# Fitting a nanobody to a Brassica protein

The nanobody covers a largely helical surface where aromatic and aliphatic side chains lie alongside positively charged arginines. This surface belongs to the target, a reverse transcriptase zinc-binding domain-containing protein from Brassica.

Target sequence: MAESRNHLFFECPYSWNVWTEIAAKCNLSPNQSWDQILLDLQALRCCRPQKLLSILACQCVIYLLWTERNNRLHRQIFRPPDSVTSSVSGTIRSKIAALRDQPRLSSSMFAIWLA

Starting nanobody: QVQLQESGGGLVQAGGSLRLSCAASGSISSILMMGWYRQAPGKEREFVAGIFGGGGTPYADSVKGRFTISRDNAKNTVYLQMNSLKPEDTAVYYCAVEDLRKFLSRGLYEGAVDYWGQGTQVTVSS

Structure prediction before any mutation:
Amino acid sequence: MAESRNHLFFECPYSWNVWTEIAAKCNLSPNQSWDQILLDLQALRCCRPQKLLSILACQCVIYLLWTERNNRLHRQIFRPPDSVTSSVSGTIRSKIAALRDQPRLSSSMFAIWLA
Amino acid sequence: QVQLQESGGGLVQAGGSLRLSCAASGSISSILMMGWYRQAPGKEREFVAGIFGGGGTPYADSVKGRFTISRDNAKNTVYLQMNSLKPEDTAVYYCAVEDLRKFLSRGLYEGAVDYWGQGTQVTVSS
């Protein structure tokens, strides 16, 4: 039944739009299955900067979508997907920049993110 | 199953401080968020603060700048440092855990805490 509460996070059009844009920037195939996303992350055999960027991006998307849910439930504040995507992108950039003790890693991650 | 053990509540004068702690044990491999909710008499339980594995720390507007959440990853324990306490902070404070896989399956509505602590009373006298 297609109407079963839409309990899968990545089957929501809002969450899908945010995830697909961020996943594309991280060279991840977008996928509406959490099990498949976990398999893709576990199977990553790429260099360390790519793997860390992919994990970071996933964490940031999940965090900011969690925040949107709470804003809707408790503050009646609703943001469009583009606003959330911009916040995710800003958060990712800030976290990469915070790796200044590892400048080669940070630069490699920025190269992937900005390509 | 996740078991949550809270401590640190009590009676304090307005302007004072308390530090709550909550240790998680059991099946903790997929914890998305550990945090705190509170419930004042006659009111609904409300979010106070949380901490994510990636380091994000959301706070309710009413506690920003006064409360600080932190985590000891080695002990799977979170702490809530509560400074500048006000009488309106009086409530039962509940440790809360949200599971990543369950969050991903529920969509954007009806955020459900998956595991609750027993609660610890915080009373702030005028």
């Amino acid at each position: 039944m297609a109407e079963s509460r839409n309990h899968l996070f990545f089957e929501c059009p809002y969450s899908w739009n945010v995830w697909t844009e961020i996943a594309a920037k991280c060279n991840l195939s977008p996928n509406q299955s959490w099990d498949q996303i976990l398999l893709d992350l576990q199977a990553l055999r790429c260099c360390r900067p790519q793997k860390l960027l992919s994990i970071l991006a996933c964490q940031c998307v999940i965090y900011l979508l969690w925040t949107e849910r709470n804003n809707r439930l408790h503050r009646q504040i609703f943001r469009p997907p583009d606003s959330v995507t911009s916040s995710v992108s800003g958060t990712i950039r800030s976290k990469i920049a915070a790796l200044r003790d590892q400048p080669r890693l940070s630069s490699s991650m920025f190269a992937i993110w900005l390509a | 199953q996740v078991q949550l053990q809270e401590s640190g509540g009590g009676l304090v004068q307005a302007g004072g401080s308390l530090r709550l702690s909550c240790a998680a044990s059991g099946s903790i491999s997929s914890i998305l968020m550990m945090g705190w909710y509170r419930q004042a008499p006659g009111k609904e339980r409300e979010f106070v603060a949380g901490i994510f594995g990636g380091g994000g720390t959301p706070y309710a507007d009413s506690v920003k700048g006064r409360f600080t959440i932190s985590r000891d990853n080695a002990k799977n324990t979170v702490y809530l440092q509560m400074n500048s306490l006000k009488p309106e902070d009086t409530a039962v404070y509940y440790c809360a855990v949200e599971d990543l896989r369950k969050f991903l399956s529920r969509g954007l509505y009806e955020g459900a805490v998956d595991y609750w602590g027993q609660g610890t009373q915080v009373t702030v006298s005028s």

At the start, the binder's M33, F47, F52, P58 and F103 gather around target W66, while its E98 and D61 form salt bridges with target R69 and R75, respectively. Numbering runs sequentially along each chain, without an antibody scheme.

Every swap is in the binder, and each variant is compared with the baseline, the best design so far. All structures and binding effects are computed, and none has been tested by experiment.

## G55I and E110R

Neither G55 in CDR2 nor E110 in CDR3 keeps steady contact with the target. What happens with isoleucine and arginine in their places?

The pair is predicted to boost binding and becomes the baseline. I55 rests against target Q59, C60 and Y63 and makes a backbone hydrogen bond with K95, while R110 only grazes target R69. The added packing is a plausible cause, though this variant cannot separate the swaps.

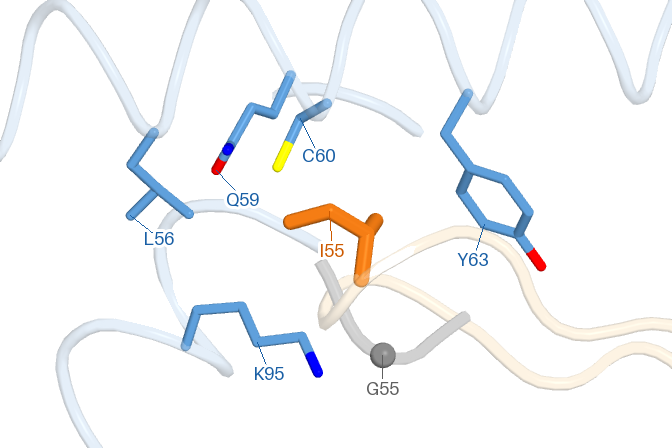
G55I, with the old residue in gray, the new in orange, and target Q59, C60, Y63 and K95 in blue. Dashes in these pictures mark polar contacts in a single prediction; the text counts only contacts that most of the models share.

## G107L and L108F

In CDR3, G107 has no lasting contact, and L108 lies against target L65 and R69. How do larger side chains fare?

They are predicted to diminish binding. L107 finds no steady partner, and F108 meets target F10 and R69 but leaves L65. Losing that contact, or glycine's flexibility, may be the cost.

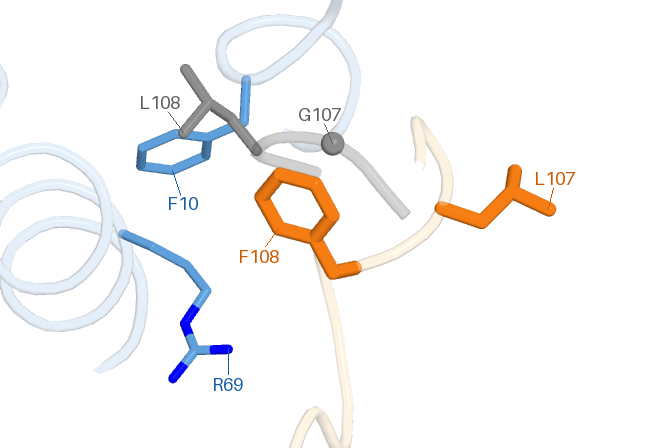
L108F and G107L near target F10 and R69, with the old binder overlaid on the new pose.

## L104F

L104 in CDR3 touches target F9 and W34. What does an aromatic ring do here?

Predicted binding diminishes. F104 keeps target W34 and exchanges F9 for I62, while binder L100 gains target L38. These contacts offer no clear explanation.

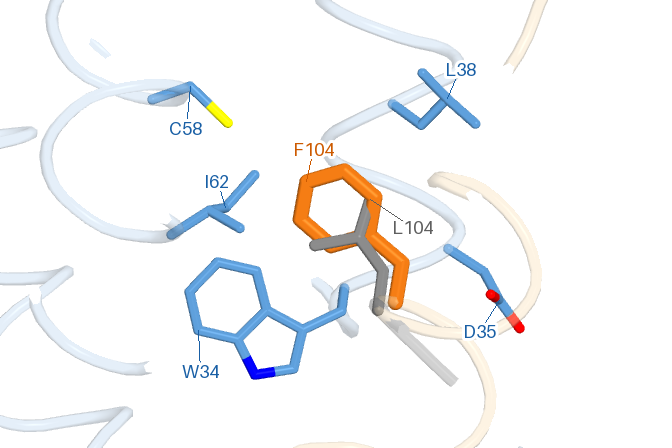
L104F beside target W34, L38 and I62, with the old binder overlaid on the new pose.

## F103S

F103 in CDR3 sits among target F9, I62, W66 and R69. What follows from a small, polar serine?

The swap is predicted to diminish binding sharply, and the binder cannot be placed reliably. Serine probably leaves this mostly hydrophobic patch uncovered.

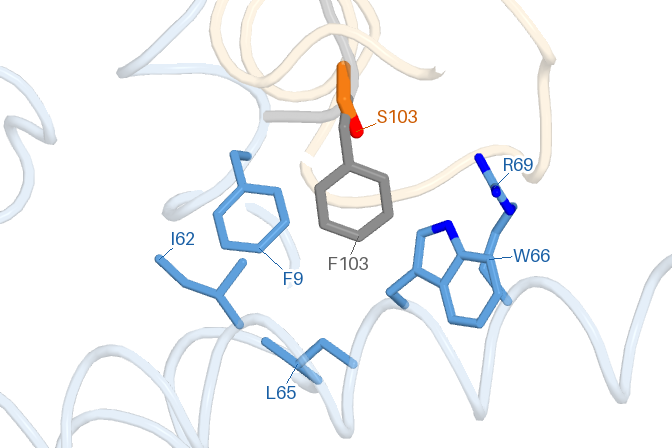
F103S overlaid on the earlier pose, with target F9, I62, W66 and R69.

## P58A and R106L

P58 in CDR2 leans on target Y63 and W66, and R106 in CDR3 lies near the like charge of target R69. How do alanine and leucine compare?

Binding is predicted to diminish, and the pose is uncertain. Removing a repulsion should help in principle, so lost proline packing may be responsible, but neither swap is isolated.

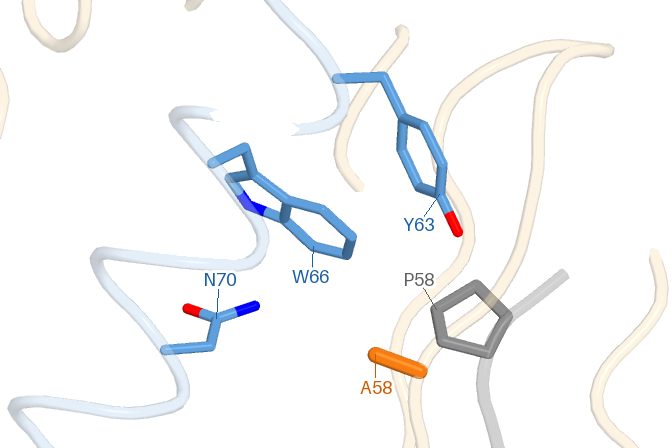
P58A with target Y63, W66 and N70.

## P58R and R106L

What if R106L again removes the charge near target R69, while arginine replaces the proline against target Y63 and W66?

This variant is predicted to diminish binding greatly, with no dependable pose. A long, positive side chain may fit poorly near target R75, although R106L could contribute.

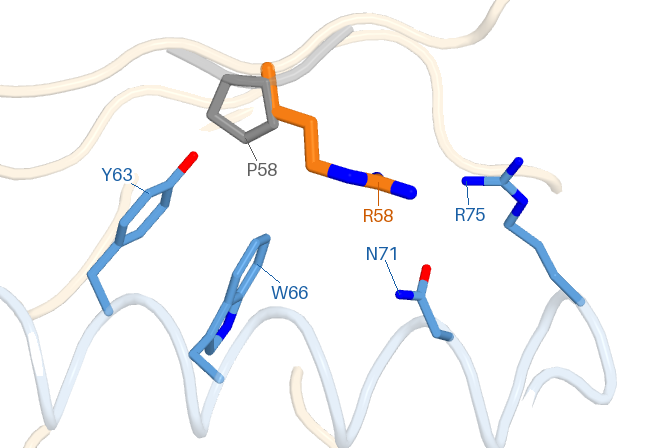
P58R overlaid on the earlier pose, with target Y63, W66 and R75.

## P58N and L104F

Binder P58 contacts target Y63 and W66, and binder L104 contacts target F9 and W34. What do asparagine and phenylalanine do together?

They are predicted to boost binding, and both carry forward. N58 stays against target W66 and hydrogen-bonds to T67 and N70, while F104 meets target W34 and I62. Since L104F alone is unfavorable, the gain likely comes from the short amide reaching polar partners, by itself or in concert with F104.

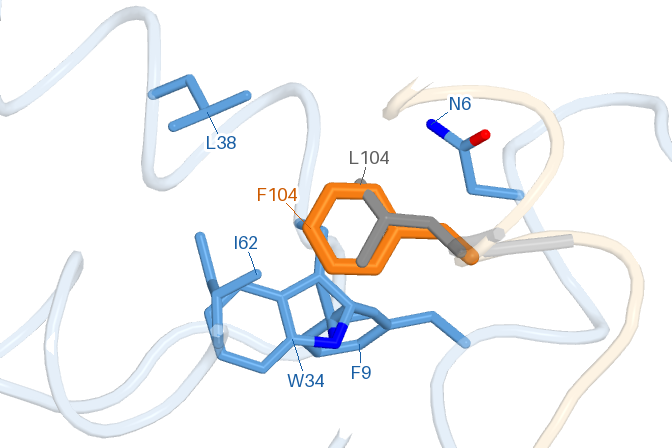
L104F with target F9, W34, L38 and I62.

## T57I and S105F

T57 in CDR2 makes a backbone hydrogen bond with target Y63, and S105 in CDR3 brushes target L8. What comes of making both hydrophobic?

The predicted effect is diminished binding. I57 retains the bond, and F105 spreads over target S4, R5 and L8. The contacts leave the loss unexplained: touching more of the target does not guarantee a gain.

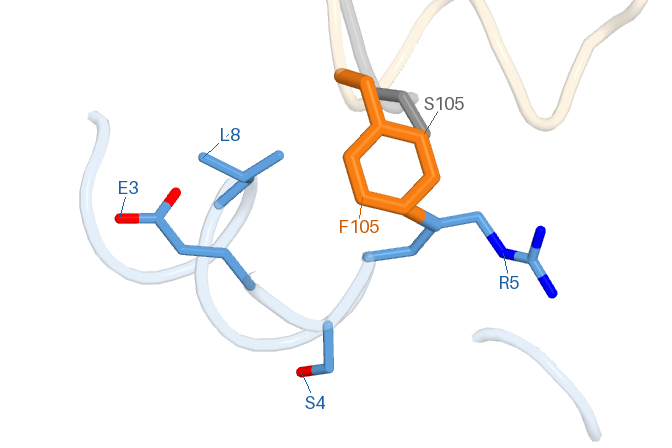
S105F with target S4, R5 and L8.

## T57I and F103L

In this baseline, F103 lies against target L65, W66 and R69. How does leucine fare there, together with isoleucine at T57, whose backbone bonds to target Y63?

A steep drop in binding is predicted. L103 keeps those partners and adds a backbone hydrogen bond with target S15, and I57 keeps its bond. However, binder F52 loses target W66 and binder N58 loses target T67, which suggests a disturbed CDR2.

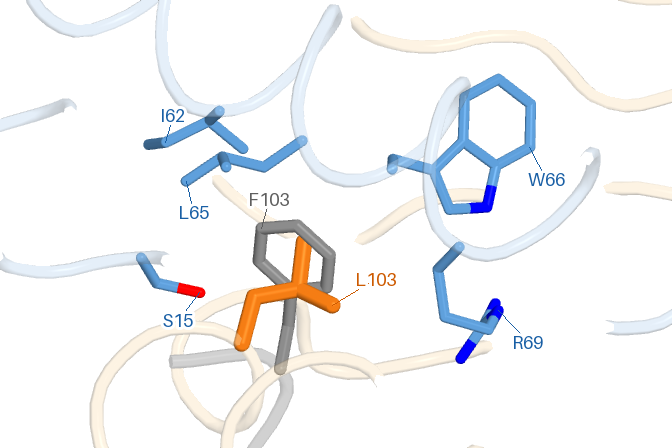
F103L near target S15, L65, W66 and R69, with the old binder overlaid on the new pose.

## E98D and F103M

E98 in CDR3 hydrogen-bonds to target W66 and pairs with R69, both also touched by binder F103. What do aspartate and methionine change?

Together they are predicted to diminish binding strongly, leaving the pose unresolved. Aspartate may be too short for the salt bridge, or flexible methionine may fit less snugly.

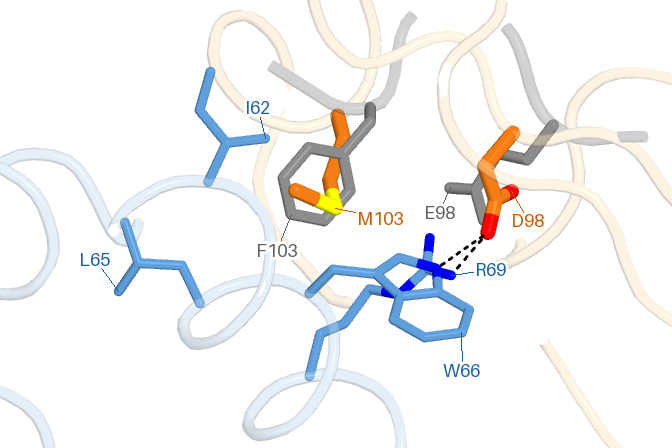
F103M and E98D with target L65, W66 and R69.

## F104R and Y109T

F104 touches target W34 and I62. Y109, also in CDR3, lies against target F78 and R72 and hydrogen-bonds to the latter. What happens with arginine and threonine?

Modelled binding diminishes greatly. The pose shifts, R104 exchanges its packing for a backbone bond with target F9, and T109 only skims the surface. Binder N58 also loses its hydrogen bonds, so one or both rings may help position the whole nanobody.

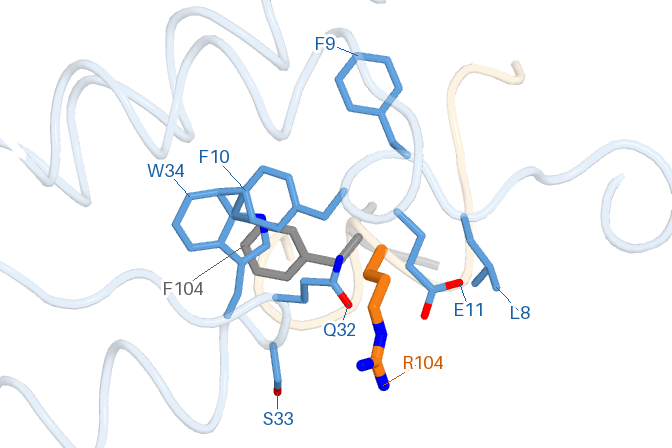
F104R with target F9, F10 and W34.

## I55G and F103L

I55 covers target Q59, C60 and Y63 and bonds to K95, while F103 covers target L65, W66 and R69. What results from glycine at 55 and leucine at 103?

The combination is predicted to diminish binding severely, and no trustworthy pose emerges. Glycine removes the side chain and may loosen CDR2, though this variant alone cannot assign the loss.

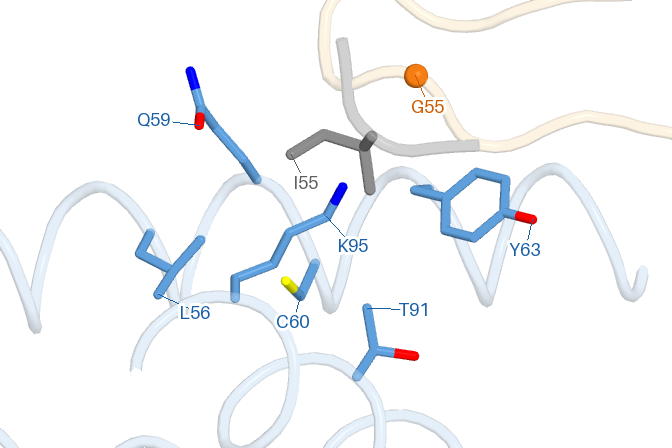
I55G overlaid on the earlier pose, with target Q59, C60, Y63 and K95.

## F103L

What if the only swap is leucine for the phenylalanine against target L65, W66 and R69?

On its own, F103L is predicted to boost binding, and it joins the baseline. L103 keeps those contacts and adds a backbone hydrogen bond with target S15. Elsewhere, binder F47 regains target W66, though some hydrogen bonds lapse, including that from binder N58 to target N70. Leucine may let the loop settle while still covering the hydrophobic patch.

This result also points to T57I and I55G as the liabilities in the earlier pairings with F103L.

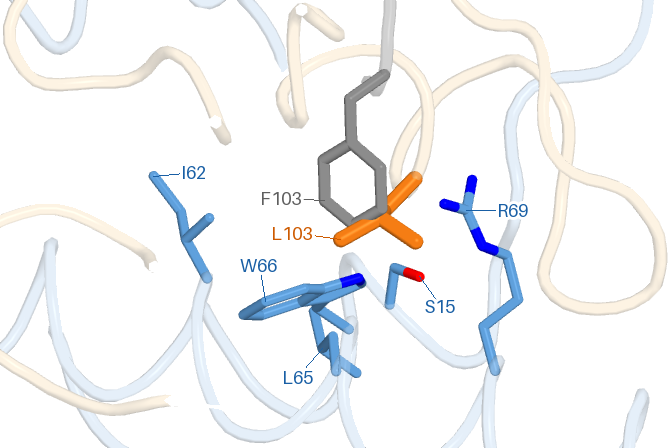
F103L among target S15, L65, W66 and R69, with the old binder overlaid on the new pose.

## G56I and R101I

G56 in CDR2 lightly touches target Y63 and W66, and R101 in CDR3 rests on target W34. How does isoleucine fare at both?

Binding is expected to diminish markedly, and the binder's placement is unclear. A branched residue may crowd the turn at 56, or isoleucine may lack arginine's reach at 101.

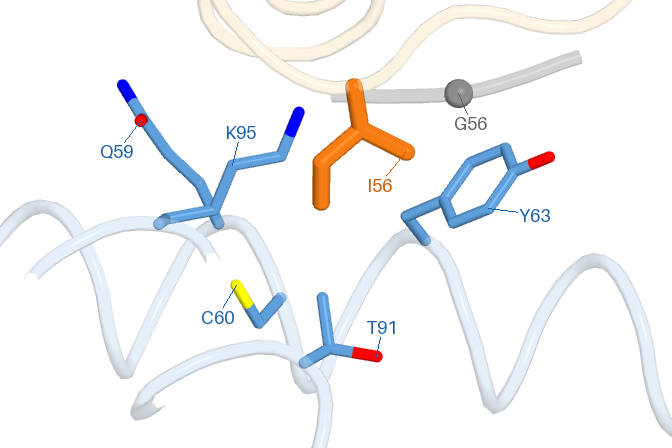
G56I with target Q59, C60, Y63 and K95.

## F104Y

F104 now nestles among target S15, W16, W34 and L65, with backbone hydrogen bonds to C12 and W16. What difference does a hydroxyl make?

It is predicted to diminish binding sharply. Y104 hydrogen-bonds to the backbone of target I62 but loses C12 and W16, and binder N58 parts from target T67. Accommodating the hydroxyl probably pulls the residue out of its seat.

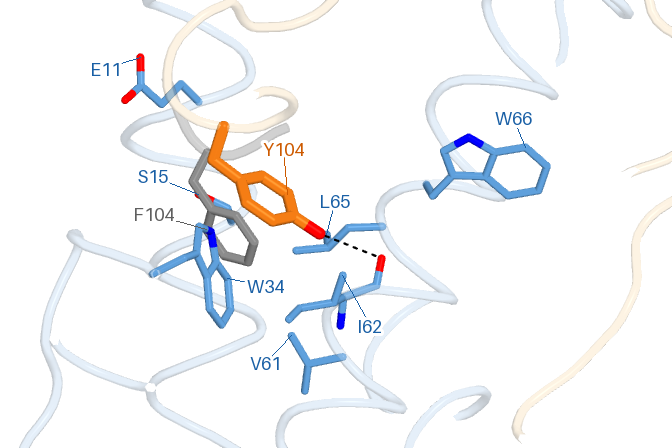
F104Y with target S15, W34, I62 and L65.

## F52A and L103F

F52 in CDR2 spans target Q59, I62, Y63 and W66, while L103 contacts target S15, L65, W66 and R69. What follows from alanine at 52 and phenylalanine at 103?

Predicted binding falls a long way. A52 reaches only target Y63 and W66, and F103 lacks the bond to target S15. Undoing F103L likely costs something, and the reduced coverage at 52 may add to it.

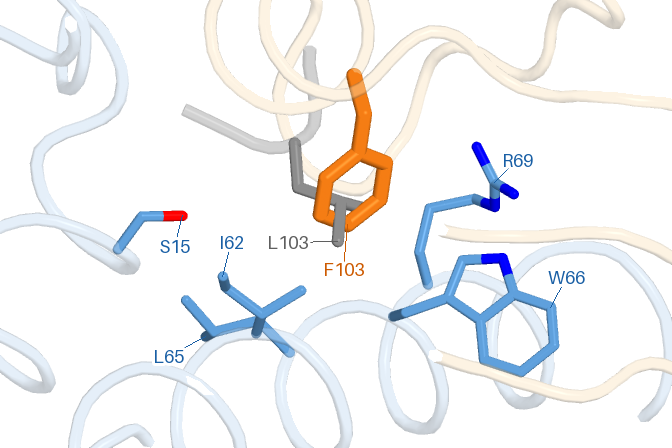
L103F with target S15, L65, W66 and R69.

## G56K and F104Y

G56 grazes target Y63 and W66, and F104 occupies the site around target W16 and W34. How do lysine and tyrosine fare together?

They are predicted to diminish binding greatly, with no reliable pose. F104Y alone already brings a large loss, so little can be inferred about lysine.

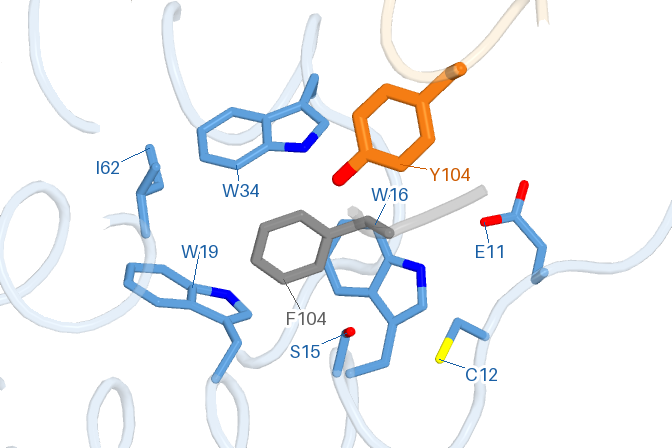
F104Y overlaid on the earlier pose, with target C12, S15, W16 and W34.

## L100F and F104L

L100 in CDR3 touches target I62 and W66, while F104 engages target C12, S15, W16, W34 and L65. What if they trade side chains?

The exchange is predicted to diminish binding. F100 reaches target W34, L38 and I62 but leaves W66. L104 touches only target F10 and W34 and loses its backbone bonds, so a ring at 100 apparently cannot stand in for one at 104.

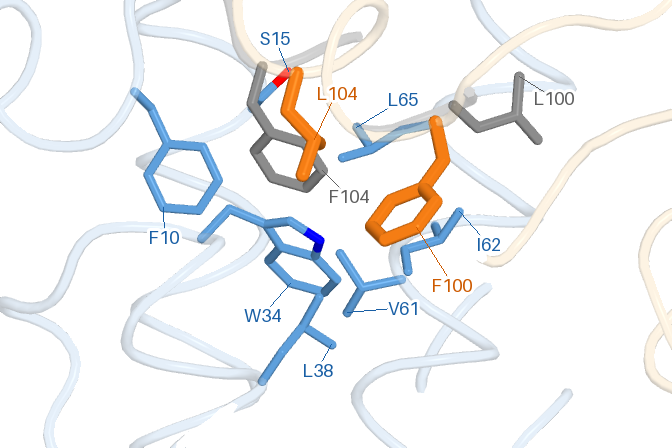
F104L and L100F with target F10, W34, L38 and I62.

## What this target wants from a binder

The best design carries G55I, P58N, F103L, L104F and E110R. Together these swaps are predicted to boost binding greatly over the start, with moderate confidence in the modelled interface.

Final nanobody: QVQLQESGGGLVQAGGSLRLSCAASGSISSILMMGWYRQAPGKEREFVAGIFGGIGTNYADSVKGRFTISRDNAKNTVYLQMNSLKPEDTAVYYCAVEDLRKLFSRGLYRGAVDYWGQGTQVTVSS

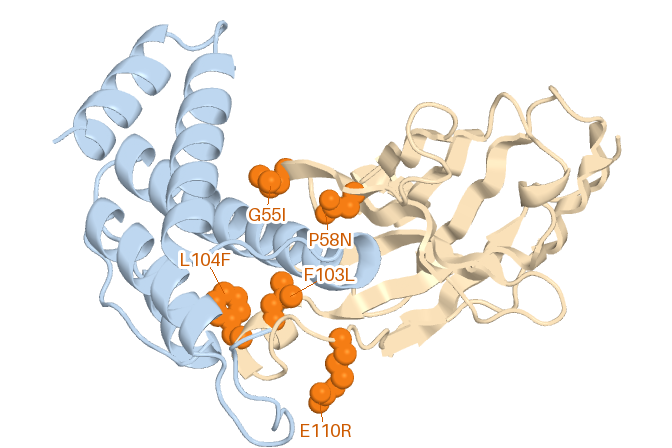
The final complex, with the target in pale blue, the binder in pale orange, and side chains that differ from the start as orange spheres.

In CDR2, the predictions favor hydrophobic cover over target Q59 and Y63, supplied by binder F52 and I55, and a short amide at 58 that can bond to target T67. In CDR3, they favor leucine at 103 against target L65, W66 and R69. Phenylalanine at 104 suits the site by target W16 and W34, but is favored only in designs that also carry N58.

Around this core, the best design keeps binder D61 and E98 paired with target R75 and R69, and binder Y109 bonded to target R72. Their separate contributions, like that of E110R, remain unknown.

The predictions argue against serine at 103, tyrosine at 104 and, at least alongside L103, glycine at 55 or isoleucine at 57. Bulk at 56 and arginine at 58 or 104 are also suspect, though seen only in paired swaps. Overall, the models favor closely fitted hydrophobic side chains with polar partners at the edges over simply adding bulk.